A phenylalanine on one helix of the target, the ribonuclease P protein component from Alistipes, sat where the heavy and light chains of a designed antibody Fv met. Nearby lay a hydrophobic patch and a stretch rich in lysine and arginine. All structures and outcomes here were computed rather than measured, with each effect reflecting how a model judged the predicted interface.

The target sequence: MSQIEPATLPKSERLHSLAAVRRLFTDGDSGFVYPFRYNVFIESSTSPSVEVLFSVPKRNHKRANKRNLLRRRTKEAYRLNKSTLSAAAQAKGVSVDISFVYSTKEVLPYKTIANAVSKILAEIALRA

The starting antibody: VH: QVQLQQWGAGLLKPSETLSLTCAVYGGSFNWFYYSWIRQPPGKGLEWIGEIEYTGNTQYNPSLKSRVTISVDTSKNQFSLKLSSVTAADTAVYYCARIRAGPFSILIDNWGQGTLVTVSS VL: DVVMTQSPLSLPVTPGEPASISCRSSQSLVDDVGYNQLDWYLQKPGQSPQLLIYLALLRLSGVPDRFSGSGSGTDFTLKISRVEAEDVGVYYCMQSEEAPLTFGQGTKVEIK

Modelled complex:
Amino acid sequence: MSQIEPATLPKSERLHSLAAVRRLFTDGDSGFVYPFRYNVFIESSTSPSVEVLFSVPKRNHKRANKRNLLRRRTKEAYRLNKSTLSAAAQAKGVSVDISFVYSTKEVLPYKTIANAVSKILAEIALRA
Amino acid sequence: QVQLQQWGAGLLKPSETLSLTCAVYGGSFNWFYYSWIRQPPGKGLEWIGEIEYTGNTQYNPSLKSRVTISVDTSKNQFSLKLSSVTAADTAVYYCARIRAGPFSILIDNWGQGTLVTVSS
Amino acid sequence: DVVMTQSPLSLPVTPGEPASISCRSSQSLVDDVGYNQLDWYLQKPGQSPQLLIYLALLRLSGVPDRFSGSGSGTDFTLKISRVEAEDVGVYYCMQSEEAPLTFGQGTKVEIK
Repeated sequence: MSQIEPATLPKSERLHSLAAVRRLFTDGDSGFVYPFRYNVFIESSTSPSVEVLFSVPKRNHKRANKRNLLRRRTKEAYRLNKSTLSAAAQAKGVSVDISFVYSTKEVLPYKTIANAVSKILAEIALRA
Repeated sequence: QVQLQQWGAGLLKPSETLSLTCAVYGGSFNWFYYSWIRQPPGKGLEWIGEIEYTGNTQYNPSLKSRVTISVDTSKNQFSLKLSSVTAADTAVYYCARIRAGPFSILIDNWGQGTLVTVSS
Repeated sequence: DVVMTQSPLSLPVTPGEPASISCRSSQSLVDDVGYNQLDWYLQKPGQSPQLLIYLALLRLSGVPDRFSGSGSGTDFTLKISRVEAEDVGVYYCMQSEEAPLTFGQGTKVEIK
């Protein structure tokens, strides 16, 4: 019942989503706050928003349950700390796309993940 | 432009240790994975393993007992050692840089390749 | 290990004609967020491999638009709409969904 994020994309939405990936990859800024590599793309918008994606590469964590745990911890940290960035995006009239890529083989505790997510969001809010 | 240049001995006897080094020029060393990939003559590509710039490794299970990949961040270099070689290890060895993007990993640069021949 | 199977293994072509290369994986390459972790490489004669297509569909910057990728799940295709002499070489698909990273056997494209 409680599914945090759908894992599927229809073909037409994949082309739209792949355009966003291309923009993050080619035009976005990159950063690193252990354990995350992150990418951010900011653009002016009449409907300001923040969209986020969380990736836990299978090559580093073969077991799906560990990837789901890490993704769930990251999503929860984002949910509890997103207000500053959301407010900044609204005030400045921008849309923000962010990717978080979990980049260690260690299964880190929530507190470590949350501290990193909070720092990343604060850094992005200052740039926005 | 990022360039990977590799070097090391190209002729070995059985039981010796293969040792290759790769240096990264013209771009950032940090924030990437570095890999070794080999290609036996006339055959396809085999991933040997990778190392993150921080030192974390992952190896192909087929080679894991014999392979060590290392990084020297002060020199922007990484290396391959493959112990106890046999004729089956004769191949062109490539170093490579792996970029991890928001939704993908991709090998964005390859070294020039080094033919390593293990005599019988 | 994820097995990658290409067909054909040899593809002689006439310049100006289309070419199509198939790649099948032994399991789905769709990741947890819905993207296909399938790339295409070209190894020209005497050269190192070079990336053409990533995420099954996206051309790397600088790759001509005559190259296109398609497919999802376990079935993928690389198409060249009009083969040119510079397109000869061996084409490889590679999966990055699971370690070890694995390649197809290669498809040798040559001018006949």

Residues are numbered sequentially along each chain, without an antibody numbering scheme, and that phenylalanine was the target's Phe25. The starting antibody served as the first baseline.

The first trial put aspartate in place of heavy-chain Phe103, a CDR-H3 residue that rested against the target's Val21 and Leu53. Predicted affinity fell. The variant could not be placed with confidence, but a charged group probably made a poor partner for this hydrophobic patch.

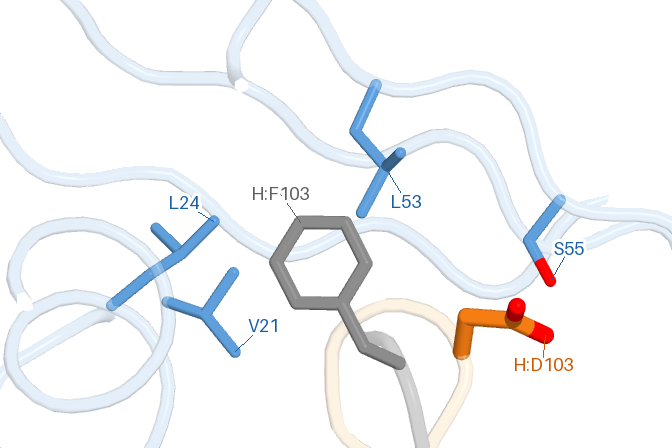
Aspartate (orange) in place of heavy-chain Phe103 (gray), with target Val21, Leu24, Leu53 and Ser55 in blue. The close-ups each come from a single predicted structure, whose polar contacts are dashed; a bond that most other predictions lack is treated as absent in the text.

Next came leucine in place of light-chain Glu97, which lay against the target's Lys58 from CDR-L3. Predicted binding improved, and this became the baseline. Leucine kept that contact and added a backbone-to-backbone hydrogen bond with target Arg59, while heavy-chain Phe103 reached target Leu15. A nonpolar side chain may have suited the lysine's hydrocarbon stem and helped the loop settle.

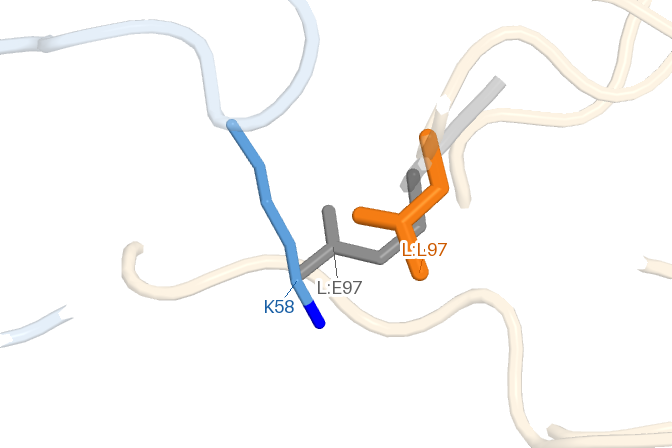
Leucine in place of light-chain Glu97, beside target Lys58.

Light-chain Tyr54, a framework residue, touched the target's Phe25. With phenylalanine in its place, predicted binding was essentially unchanged, so the tyrosine stayed. The new ring met target Phe25 and Thr26, although heavy-chain Phe103 lost target Leu15. The tyrosine's hydroxyl apparently contributed little.

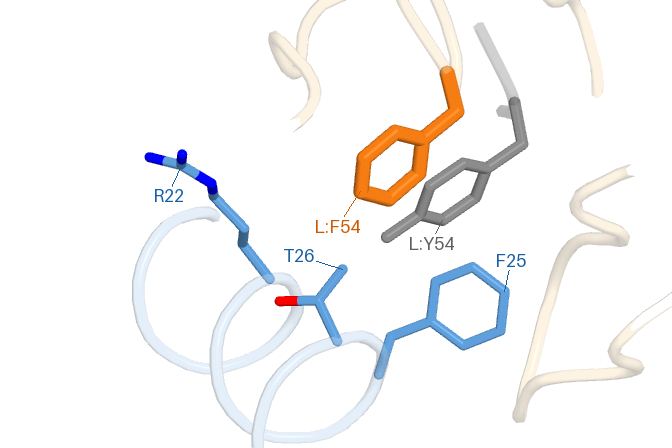
Phenylalanine in place of light-chain Tyr54, with target Arg22, Phe25 and Thr26.

In CDR-H2, glutamate went in place of heavy-chain Gln58, which leaned on the target's Lys105. Predicted affinity fell sharply. No reliable pose emerged to show why, but a neighboring lysine was evidently not enough to make an acid welcome.

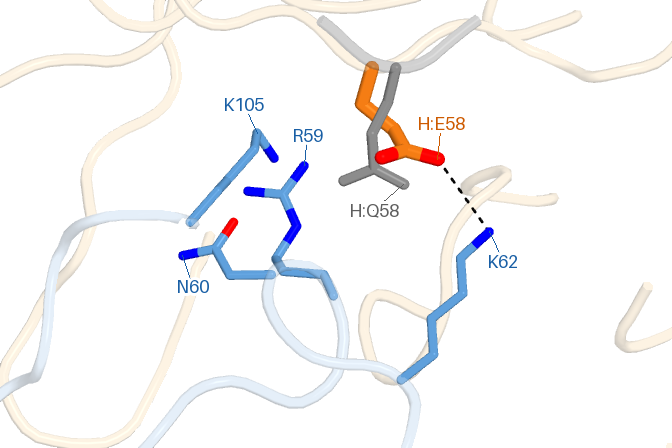
Glutamate in place of heavy-chain Gln58, near target Arg59, Asn60, Lys62 and Lys105.

The fifth trial placed valine in place of heavy-chain Trp31, the CDR-H1 residue lying against the target's Phe32. Predicted affinity held about level, and the baseline stood. Valine contacted target Ser30 and Gly31 instead, with a backbone hydrogen bond to target Arg37, and heavy-chain Phe103 again lost target Leu15. The large aromatic ring seemed dispensable.

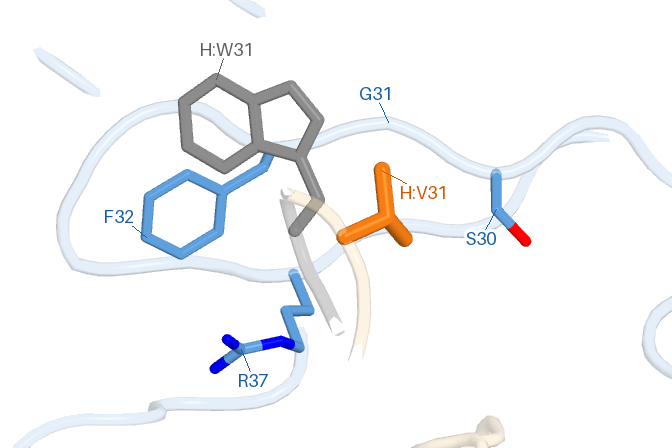
Valine in place of heavy-chain Trp31, with the old binder overlaid on the new pose near target Ser30, Gly31, Phe32 and Arg37.

Valine was then tried in place of heavy-chain Phe103, whose ring touched the target's Leu15, Val21 and Leu53. Predicted affinity rose substantially, giving a new baseline. Valine kept Val21 and Leu53 but no longer reached Leu15. Together with the aspartate result, this suggested that the patch preferred a side chain both hydrophobic and compact, and that fit mattered more than reach.

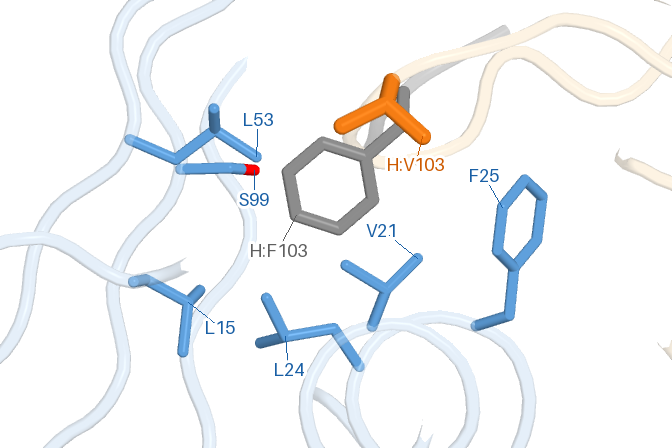
Valine in place of heavy-chain Phe103, among target residues including Leu15, Val21 and Leu53.

Another trial put methionine in place of light-chain Tyr54, still resting on the target's Phe25. Predicted binding was reduced. Methionine also touched Phe25, so the contact itself survived. Since phenylalanine had been tolerated here, a flat, rigid ring probably matched the target's ring better than a flexible chain did.

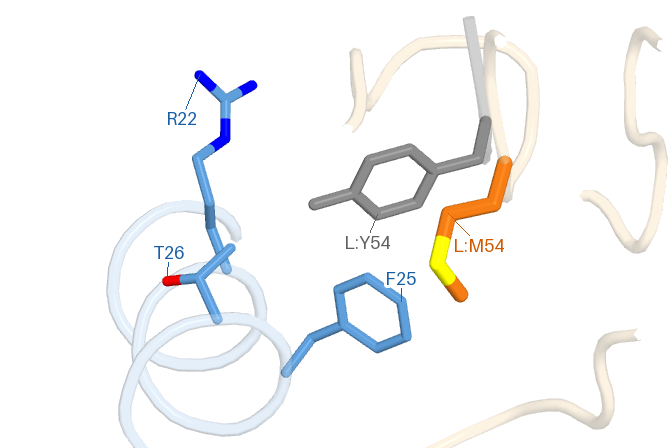
Methionine in place of light-chain Tyr54, with target Arg22, Phe25 and Thr26.

Tryptophan in place of heavy-chain Gln58, the neighbor of target Lys105, lowered predicted affinity. The tryptophan kept Lys105 and both touched and hydrogen-bonded to target Asn60, while heavy-chain Tyr33 gained contact with target Arg37. Those gains did not explain the decline, though the bulky ring may have been awkward in this polar spot.

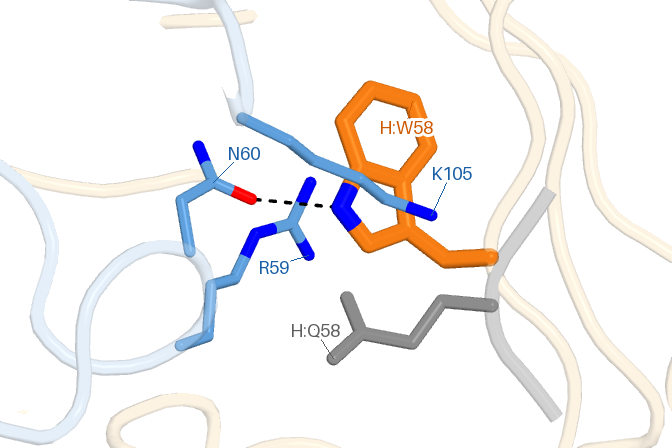
Tryptophan in place of heavy-chain Gln58, with target Arg59, Asn60 and Lys105.

In CDR-L2, arginine went in place of light-chain Leu55, which only grazed the target's Val21. Predicted binding was greatly reduced. The variant's pose was too uncertain to interpret, but a long, positive side chain plausibly suited neither the helix's hydrophobic face nor the target's nearby Arg22.

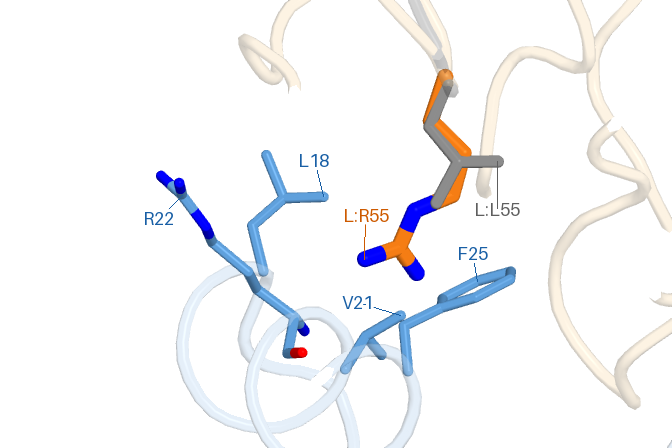
Arginine in place of light-chain Leu55, overlaid on the earlier design's pose beside target Leu18, Val21, Arg22 and Phe25.

Light-chain Asp32, in CDR-L1, formed salt bridges with the target's Arg67 and Arg71. With tryptophan in its place, predicted affinity dropped steeply. The ring still lay against Arg71, but the salt bridges were gone. Leaving those arginines without their negative partner was the likely cost.

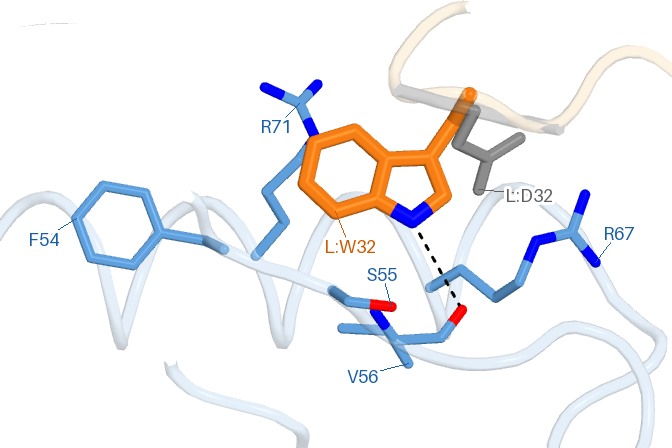
Tryptophan in place of light-chain Asp32, with target residues including Arg67 and Arg71.

The next mutation was aspartate in place of heavy-chain Glu52, a CDR-H2 residue that in this baseline merely brushed the target's Ser103. Predicted binding stayed about the same, and glutamate was retained. The shorter acid made no consistent contact with the target, and there had probably been little to lose.

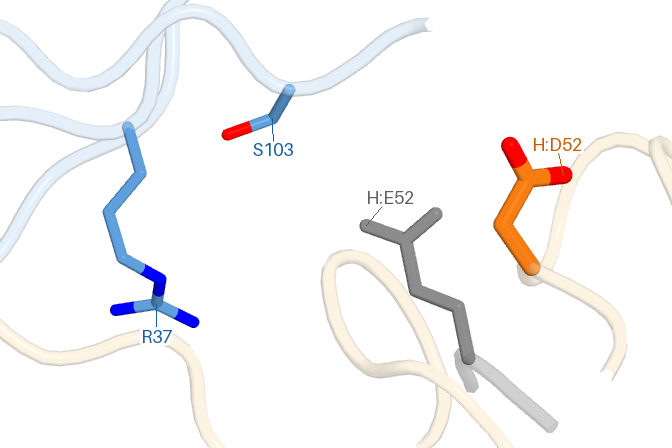
Aspartate in place of heavy-chain Glu52, near target Arg37 and Ser103.

Back in CDR-H3, methionine went in place of heavy-chain Pro102, which nestled against the target's Leu24 and Phe25. A large fall in predicted affinity followed. Methionine kept both and extended to target Val21 and Asn39, while heavy-chain Ala100 lost touch with target Arg37. Proline restricts the backbone, so it may have held the loop in a shape worth more than the extra contacts.

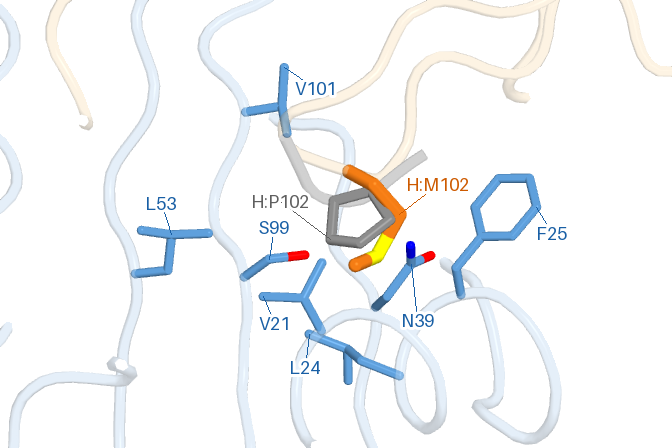
Methionine in place of heavy-chain Pro102, among target residues including Val21, Leu24, Phe25 and Asn39.

One trial paired two heavy-chain mutations in CDR-H1: isoleucine in place of Trp31 and histidine in place of Phe32. The tryptophan had touched the target's own Phe32 and made a backbone hydrogen bond to target Arg37, a residue that heavy-chain Phe32 only skimmed. Predicted binding improved, and both mutations entered the baseline.

Isoleucine kept the hydrogen bond and sat against target Ser30, while histidine stayed at the fringe of Arg37. Heavy-chain Tyr33 now touched and hydrogen-bonded to that arginine as heavy-chain Ala100 let go of it, and light-chain Asp32 pressed against target Arg67. The rearrangement around Arg37 may have helped, but neither mutation could be credited alone.

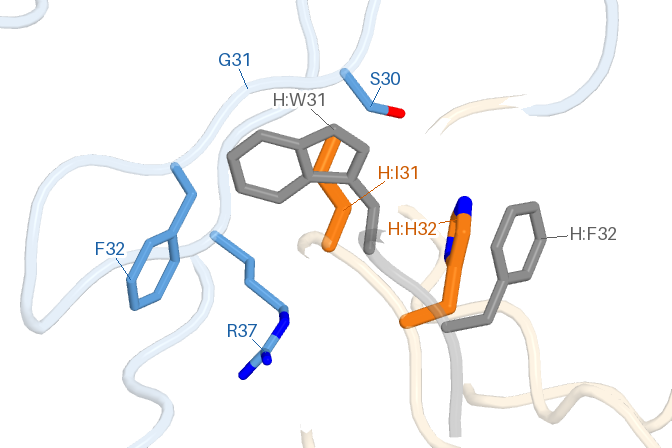
Isoleucine and histidine in place of heavy-chain Trp31 and Phe32, with target Ser30, Gly31, Phe32 and Arg37.

Aspartate in place of light-chain Val33, a CDR-L1 residue touching the target's Leu53, left predicted affinity roughly where it was, and valine stayed. The aspartate made only glancing contact with target Leu53, Phe54 and Ser55, and light-chain Asp32 lost its close fit against target Arg67. The valine's hydrophobic contact seemed to matter little.

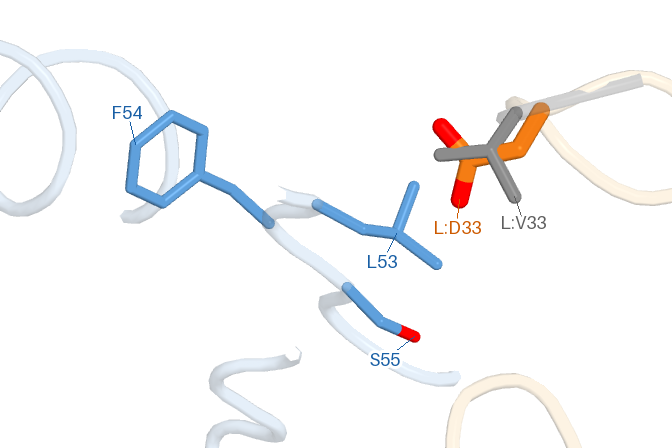
Aspartate in place of light-chain Val33, beside target Leu53, Phe54 and Ser55.

Another heavy-chain pair put tyrosine in place of Gln58 and glutamine in place of Pro102. Gln58 had hydrogen-bonded to the target's Asn60 and touched its Lys105, while Pro102 met its Leu24 and Phe25. Predicted affinity fell a long way.

Tyrosine preserved the old contacts and also leaned on Asn60, whereas the new glutamine held Phe25 but lost Leu24. Backbone hydrogen bonds appeared from heavy-chain Thr57 and Gly101 to target Lys105 and Ser99, respectively. Either mutation could have been responsible, since earlier replacements at both positions had also reduced predicted binding.

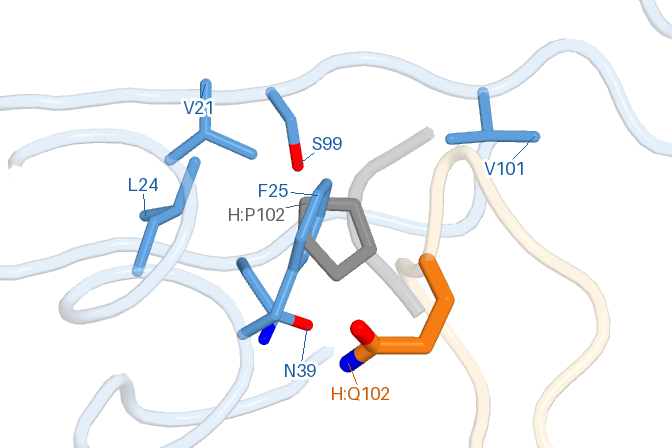
Glutamine in place of heavy-chain Pro102, among target residues including Leu24, Phe25 and Ser99.

Tyrosine in place of heavy-chain Ile105 was tested together with glutamate in place of light-chain Tyr35. The isoleucine, in CDR-H3, had rested on the target's Arg59. Tyr35, in CDR-L1, had covered the target's Leu18 and Val21 and hydrogen-bonded to its His16 backbone. Predicted binding was much reduced.

The new tyrosine kept Arg59 and added a hydrogen bond to it, but glutamate retained only Leu18. Heavy-chain Tyr33 also switched its hydrogen bond from target Arg37 to the backbone of target Ser103. Trading a ring for a charge on the hydrophobic helix was a plausible cause, though the mutations were never separated.

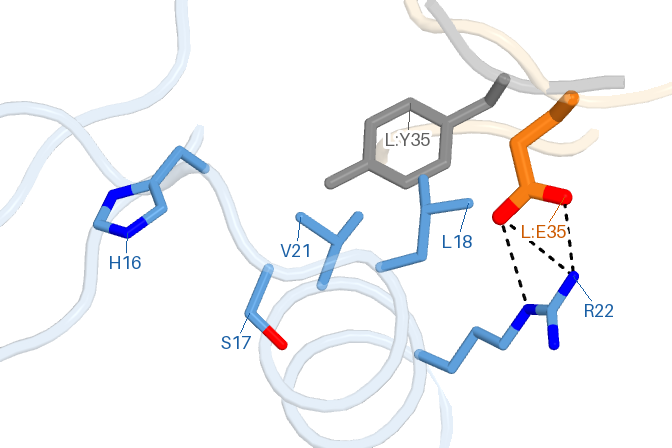
Glutamate in place of light-chain Tyr35, with target residues including His16, Leu18 and Val21.

Phenylalanine then went in place of heavy-chain Val103, which by now rested on the target's Leu53 alone. Predicted affinity fell markedly. The ring touched target Val21 and Leu53, and heavy-chain Ile31 and Pro102 gained contacts, but light-chain Tyr35 lost both Val21 and its hydrogen bond to target His16. The larger side chain may have crowded that tyrosine, consistent with the earlier preference for valine.

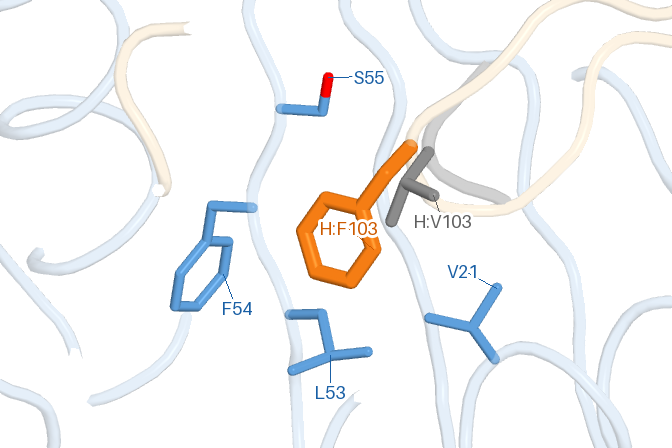
Phenylalanine in place of heavy-chain Val103, with target Val21, Leu53, Phe54 and Ser55.

The best design overall carried heavy-chain Ile31, His32 and Val103 together with light-chain Leu97. Its interface was modelled with confidence, and its predicted binding was greatly improved over the start.

Its sequence: VH: QVQLQQWGAGLLKPSETLSLTCAVYGGSFNIHYYSWIRQPPGKGLEWIGEIEYTGNTQYNPSLKSRVTISVDTSKNQFSLKLSSVTAADTAVYYCARIRAGPVSILIDNWGQGTLVTVSS VL: DVVMTQSPLSLPVTPGEPASISCRSSQSLVDDVGYNQLDWYLQKPGQSPQLLIYLALLRLSGVPDRFSGSGSGTDFTLKISRVEAEDVGVYYCMQSLEAPLTFGQGTKVEIK

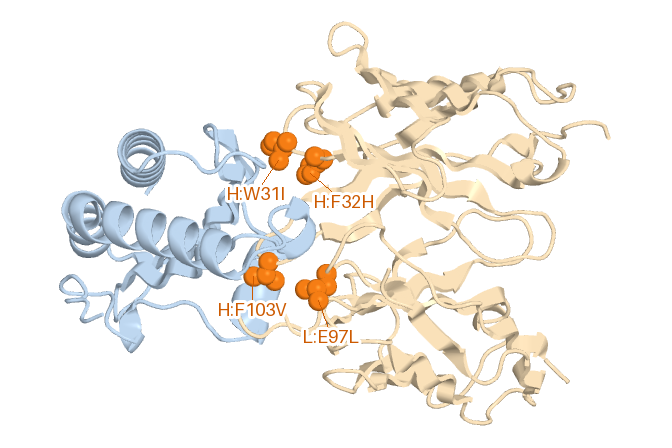
The whole final complex, with the target in pale blue, the antibody in pale orange and the mutated side chains as orange spheres.

On the target's hydrophobic patch, the predictions favored a compact nonpolar residue at heavy-chain 103 against Leu53, proline at heavy-chain 102 against Leu24 and Phe25, and an aromatic ring at light-chain 54 against Phe25. Less directly, they supported light-chain Tyr35 over target Leu18 and Val21. Along the basic stretch, they favored an acid at light-chain 32 for target Arg67 and Arg71, but leucine at light-chain 97 beside target Lys58. Elsewhere they preferred heavy-chain Gln58 near target Asn60 and Lys105, and heavy-chain Ile31 and His32 as a pair near target Arg37.

The predictions argued against aspartate or a bulky ring at heavy-chain 103, an acid or a large ring at heavy-chain 58, arginine at light-chain 55, and giving up the proline or the salt bridges of light-chain Asp32. Larger side chains often touched more of this target while lowering predicted affinity, so matching the local shape and chemistry was a better guide than adding contacts.